# Editing a nanobody against a cupin domain protein

The target is a cupin domain protein from Alphaproteobacteria.

Target sequence: MPFPKFFADLPELDAPFDPAAVTARAIAGPEALAVFFEIHQDTSIAPHSHGDQWGMVIDGELHLKLEGEPRIFHPGESYDIPAGTVHSAFIPAGTRLLDVFAEPDRYKVKRG

Starting nanobody, numbered sequentially like the target: EVQLVESGGGLVQAGGSLRLSCVASGITLSGFFLAWYRQPPGNERDWVATIWGRDLTYADSVKGRFTVSRDNAKNTLYLQMNSLEPEDTATYYCWDSRYEIWGQGTLVTVSS

The predicted pose of the binder on its target:
């Protein structure tokens, strides 16, 4: 099920994603950055770390590996990635995620 | 046609340095997760380092000794390896998240 039509008005991230593979639109607040991801192509995320992140699967699935512990997350399931935790992921095409970063400037948003 | 070509491997004495290069063609490096992996003889492929935007993440075993970087004008990913140890002996591969492709690899042998 697609995101609502008004999501098209949300700013896109100014981040190093290939737009053919990933659409990322955000709501930025003073304390956090919420990002709605649409995955258009099977996407692998190399191991990396950053500040606190929480997320949930809206549709599709997320294959998440936290410190070597693999798990598949399904729609409605959430994942908590504490700051400094090295993690990697595989995300099949068609997946939609909501990720919230405790760092409100984790990614900049495009204006215009 | 997307291709990744690694180079810069060779034989080096312990404590020495090498710089590996990975030249990409058919894609622009800026927009993808880029990573270095290595496969020690007779072992599985291990993650070494990731560059994504301005974020750099390193495996604990190489932190402080290896530096990943890129040159967008040359469409090239680099791995600077300092203070090499015999345990760093491996075939080194670069990896691109969009196509999940590997190059042929470049062999690094560190003699004691």

All structures and outcomes here are computed predictions, and none has been measured.

## 1. W52Q and T57L

Q: What happens when the binder's CDR2 takes W52Q and T57L?

A: The candidate is predicted to bind worse than the starting design, which remains the baseline. W52 originally rests against target P16, F17, H48, R106 and Y107, and T57 against H48. The variant cannot be placed reliably. Losing the broad aromatic surface may matter, but neither edit is tested alone.

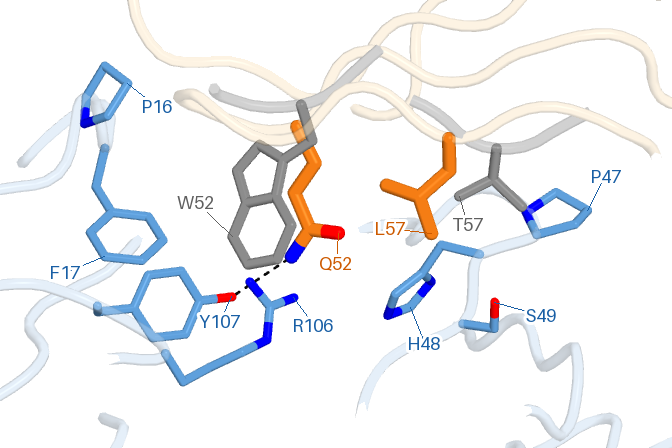
W52Q and T57L near target P16, H48, R106 and Y107, with old side chains gray, new ones orange and target residues blue. The close-ups each come from a single predicted structure, whose polar contacts are dashed; a bond that most other predictions lack is treated as absent in the text.

## 2. F32M and T50D

Q: How does F32M in CDR1 fare alongside T50D in CDR2?

A: The modelled interface deteriorates sharply. In the baseline, F32 only grazes target P16, while T50 hydrogen bonds to the backbone of target P47. Aspartate could be a poor partner for that backbone, though this is a guess without a dependable structure.

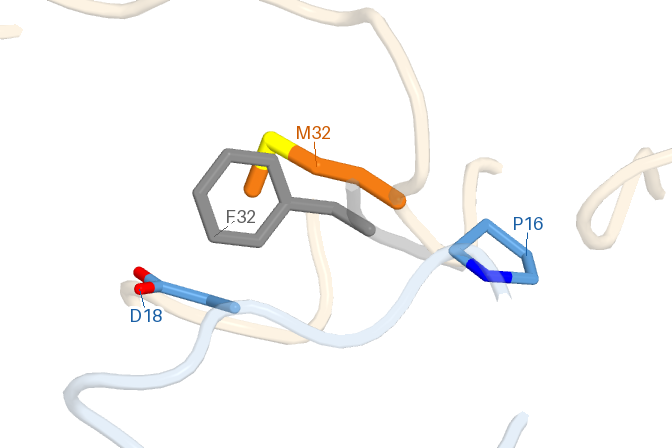
F32M, overlaid on the baseline pose, near target P16 and D18.

## 3. T50V

Q: What does T50V do by itself?

A: It is predicted to bind far worse, with no trustworthy placement. Valine has nearly the shape of threonine but lacks its hydroxyl, which suggests that the hydrogen bond to target P47 is important.

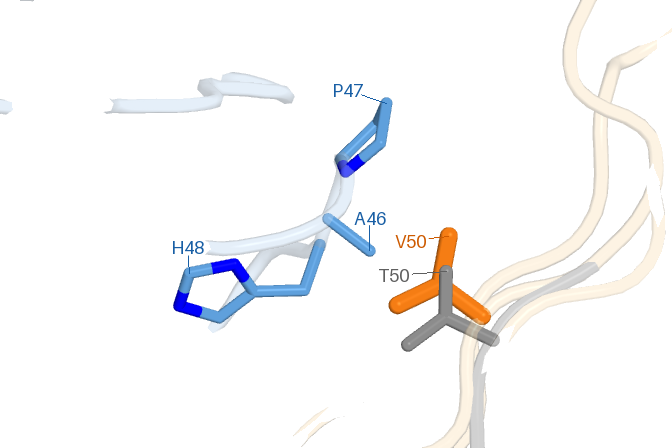
T50V, overlaid on the baseline pose, beside target A46, P47 and H48.

## 4. D55E

Q: What follows from lengthening a CDR2 acid with D55E?

A: The modelled interface is about as good as before, and the baseline keeps D55. Both acids form a salt bridge with target R106, so the pairing appears to tolerate an extra methylene.

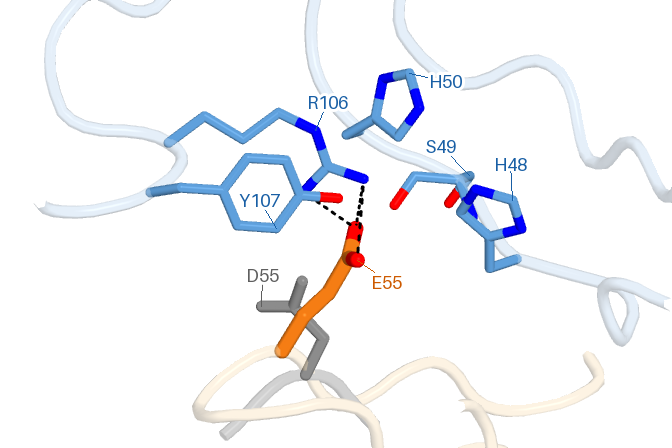
D55E among target H48, H50, R106 and Y107.

## 5. T50L and W52M

Q: How do T50L and W52M perform together?

A: Predicted binding is much worse, and the pose is uncertain. Leucine cannot make T50's hydrogen bond to target P47, and methionine lacks the flat rings that W52 sets against target P16 and Y107. The missing hydroxyl could be enough, given T50V.

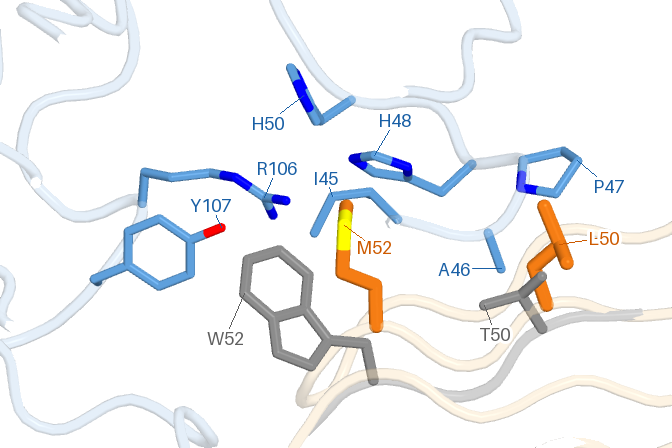
T50L and W52M, overlaid on the baseline pose, near target P47, H48, R106 and Y107.

## 6. D55M and E100M

Q: What if two binder acids become methionine, through D55M and E100M?

A: The modelled interface deteriorates greatly, and no reliable complex emerges. Methionine cannot reproduce D55's salt bridge with target R106. It may also be a poor match for polar target S44, which E100 touches from CDR3. Either change could be responsible.

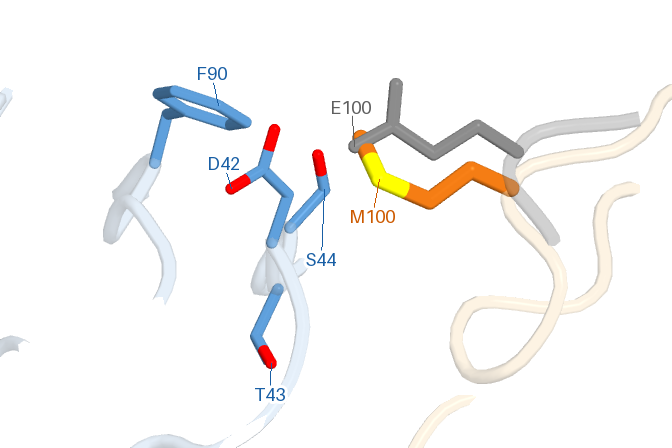
E100M, overlaid on the baseline pose, near target D42, T43 and S44.

## 7. F33Q and W52F

Q: What comes of pairing F33Q in CDR1 with W52F in CDR2?

A: This candidate is predicted to bind better and becomes the baseline. Where F33 leans on target I45 and H48, Q33 hydrogen bonds to the backbone of target S44 and A46. F52 keeps the tryptophan's partners and adds target I45, while binder R54 gains a hydrogen bond to the backbone of target D105.

An amide plausibly suits this exposed backbone, and a smaller ring seems sufficient at 52, but the two edits share the credit.

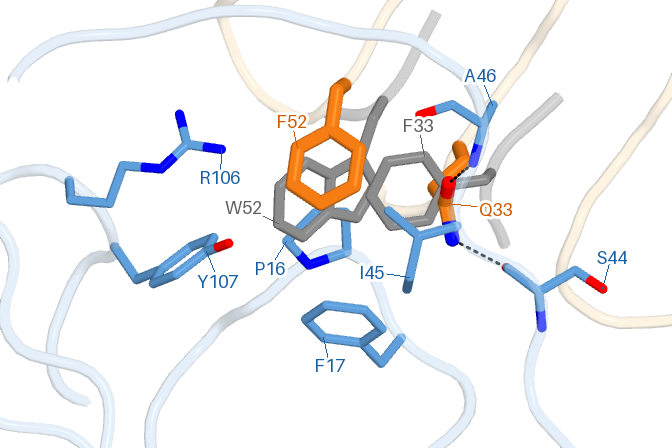
F33Q and W52F with target P16, F17, S44, I45, A46, R106 and Y107.

## 8. F32I and S97G

Q: How does the interface respond to F32I, plus S97G in CDR3?

A: The modelled interface improves greatly, and both edits are carried forward. F32, which by now lies along target P16 through P19, gives way to an isoleucine that just brushes P16. G97 lightly meets target P16 and F17, where serine grazes only P16.

Elsewhere, binder E100 gains contact with target T43 and S44, and binder D55 with target H50. Binder F52 loses target F17, and R54 loses its backbone hydrogen bond. Smaller residues may let the loops settle differently, though the contacts do not clearly explain so large a gain.

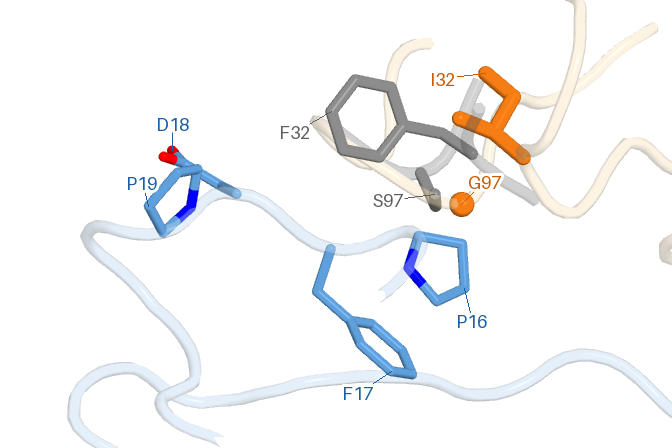
F32I and S97G beside target P16, F17, D18 and P19.

## 9. G53N

Q: What is the effect of adding a CDR2 side chain with G53N?

A: The candidate is predicted to bind better, so N53 joins the baseline. Glycine has no consistent target partner, and asparagine only skims target R106. Meanwhile binder F52 loses target H48, binder D55 loses target H50, and binder R54 loses a salt bridge to target D105 present in the previous baseline. These contacts do not account for the gain.

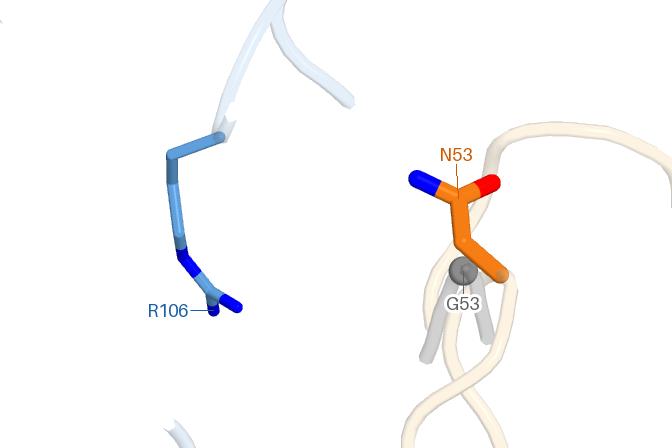
G53N next to target R106.

## 10. F52P and D55Y

Q: Where do F52P and D55Y leave the design?

A: It is predicted to bind far worse and cannot be positioned with confidence. Proline removes the ring that meets target P16, R106 and Y107, and may distort CDR2. Tyrosine removes the charge paired with R106. Their separate costs are unknown.

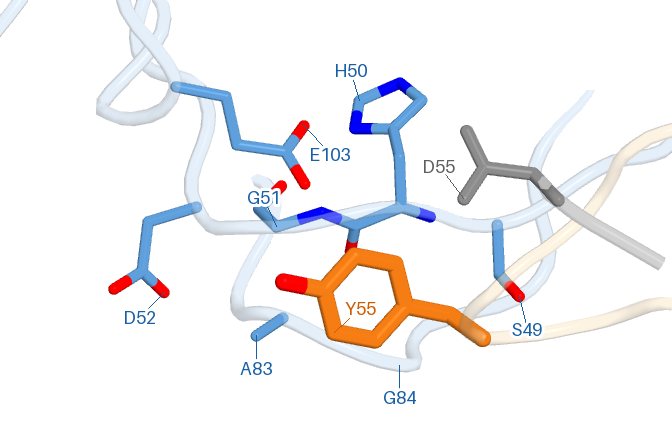
D55Y, overlaid on the baseline pose, near target S49, H50, G51 and D52.

## 11. I32L and R54Q

Q: What do I32L and R54Q change?

A: The modelled interface deteriorates. Leucine grazes target P16 just as isoleucine does, Q54 gives up arginine's faint contact with target D105, and binder Q33 stops resting against target A46. Losing a positive charge near D105 is one possible cause, and a subtle shift in CDR1 is another.

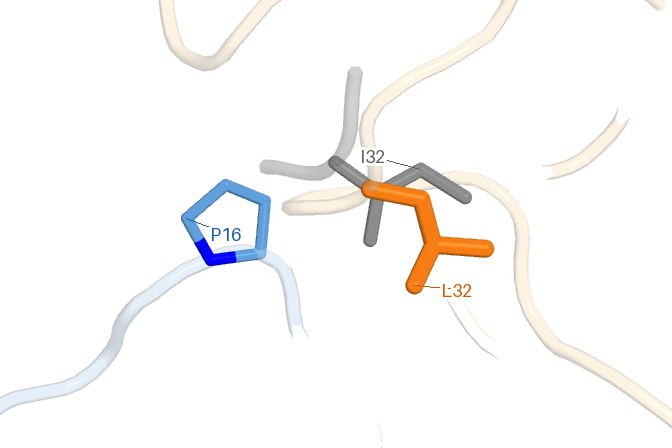
I32L beside target P16.

## 12. N53E and D55S

Q: How does the binder fare with N53E and D55S?

A: Much worse binding is predicted. E53 loses asparagine's light touch on target R106, and S55 trades the salt bridge with R106 for a glancing contact with target S49. Binder T57 also loses a hydrogen bond to S49. An acid at 53 apparently cannot stand in for one at 55.

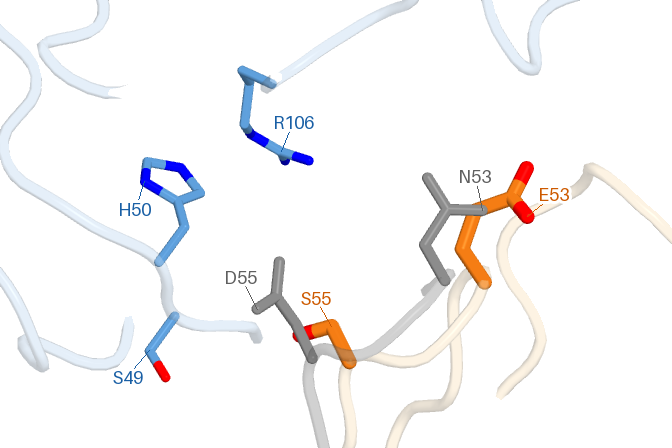
N53E and D55S near target S49, H50 and R106.

## 13. R54S and L56K

Q: What about R54S with L56K, both in CDR2?

A: Predicted binding is essentially unchanged, and neither edit is kept. S54 drops the faint contact with target D105, and position 56 has no regular target partner as either leucine or lysine. R54 therefore looks dispensable, unless the lysine compensates for its charge.

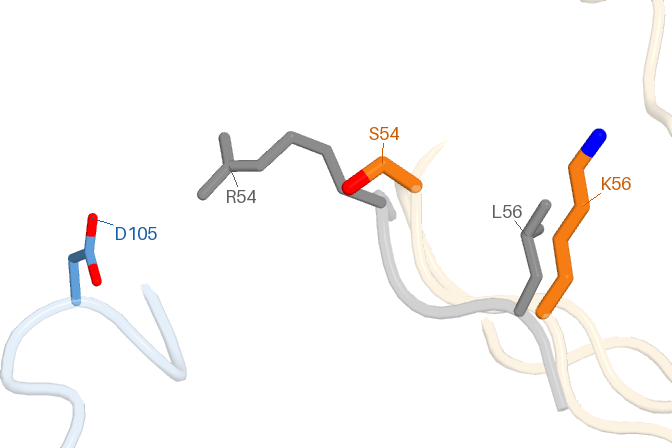
R54S and L56K with target D105.

## 14. T50V

Q: What does T50V do on the current baseline?

A: The modelled interface deteriorates severely. T50 hydrogen bonds to the backbone of target P47 and touches H48, whereas valine merely sits against target A46 and P47. Binder F52 also loses target Y107, W95 loses target S44, and T57 loses a hydrogen bond to target S49. The hydroxyl may thus help align the wider interface.

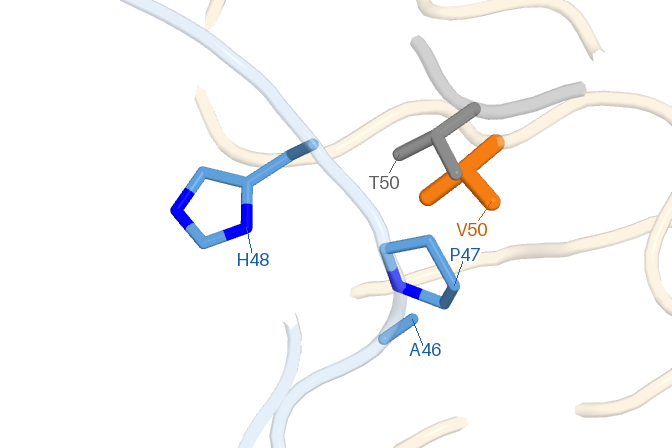
T50V beside target A46, P47 and H48.

## 15. F52L and R98E

Q: What results from F52L together with R98E in CDR3?

A: The pair is predicted to bind far worse. L52 keeps target P16 but loses R106 and Y107. R98 lies along target F17 and D18 and hydrogen bonds to the backbone of A15 and D18, while E98 retains only contact with D18. Both the lost ring and repulsion between neighbouring acids could contribute.

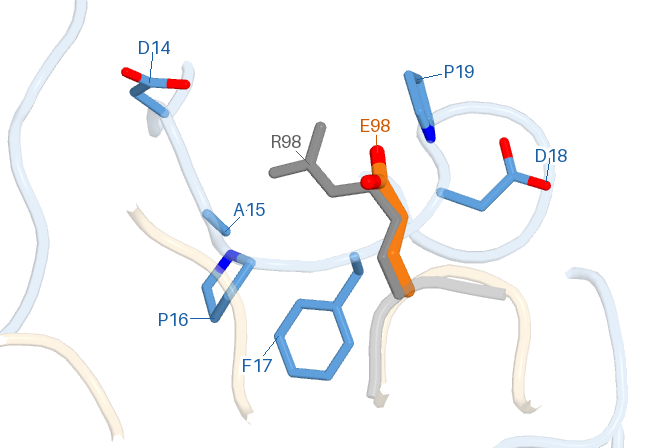
R98E alongside target A15, F17 and D18.

## 16. T57L and Y99R

Q: How does T57L combine with Y99R in CDR3?

A: The modelled interface deteriorates heavily, leaving no credible pose. In the baseline, T57 touches target H48 and V86 and hydrogen bonds to both the backbone and side chain of S49, which leucine's side chain cannot do. Y99 rests against target D18. Arginine might seem to suit that acid, but its own effect is not isolated.

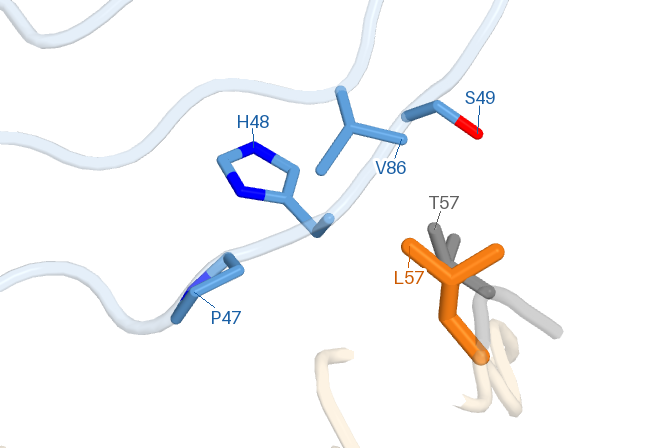
T57L near target P47, H48, S49 and V86.

## 17. Y99N

Q: What happens with Y99N alone?

A: Binding is predicted to be far worse. Asparagine fails to hold tyrosine's contact with target D18. Binder Q33 gains a hydrogen bond to the backbone of target S44, and F52 reaches target F17 and I45. However, binder Q33 loses contact with target A46, T50 with H48, and T57 a hydrogen bond to S49. The tyrosine may steady the binder's overall position.

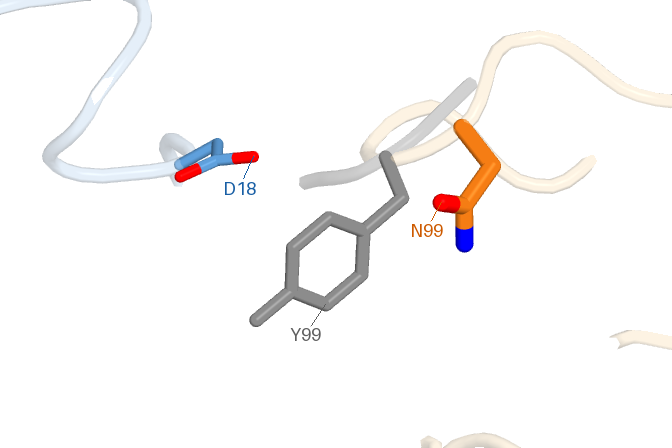
Y99N next to target D18.

## What does this target want from a binder?

The best design is candidate 9, carrying F32I, F33Q, W52F, G53N and S97G. It is predicted to bind far better than the start, and its interface is modelled with confidence.

Final sequence: EVQLVESGGGLVQAGGSLRLSCVASGITLSGIQLAWYRQPPGNERDWVATIFNRDLTYADSVKGRFTVSRDNAKNTLYLQMNSLEPEDTATYYCWDGRYEIWGQGTLVTVSS

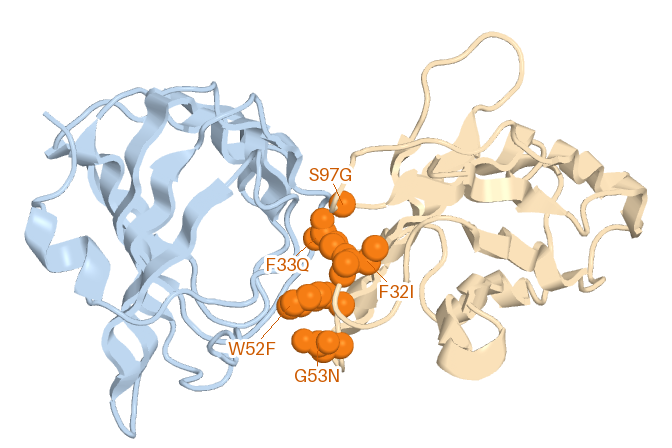
The final complex, with the target pale blue, the binder pale orange and side chains that differ from the start as orange spheres.

The predictions favor hydrogen-bonding side chains along target S44 to S49. Binder T50, bonded to the P47 backbone, has the clearest support, with Q33 at A46, T57 at S49 and E100 at S44 completing the polar network. Binder W47 covers target P47 and V86, and W95 covers S44 and A46, though neither is varied.

They also favor an aromatic ring at binder 52 against target P16, R106 and Y107, and an acid of either length at 55 for R106. Binder R98 and Y99 hold the target loop around D18. I32 with G97 is favored as a pair, and N53 on its own, while 54 and 56 look more tolerant.

The changes to avoid, by these predictions, are removing the hydroxyl at 50 and shrinking Y99 to asparagine. With less certainty, because they appear only in paired edits, the same goes for losing the ring at 52 or the acid at 55, placing leucine at 57, and reversing the charge at 98.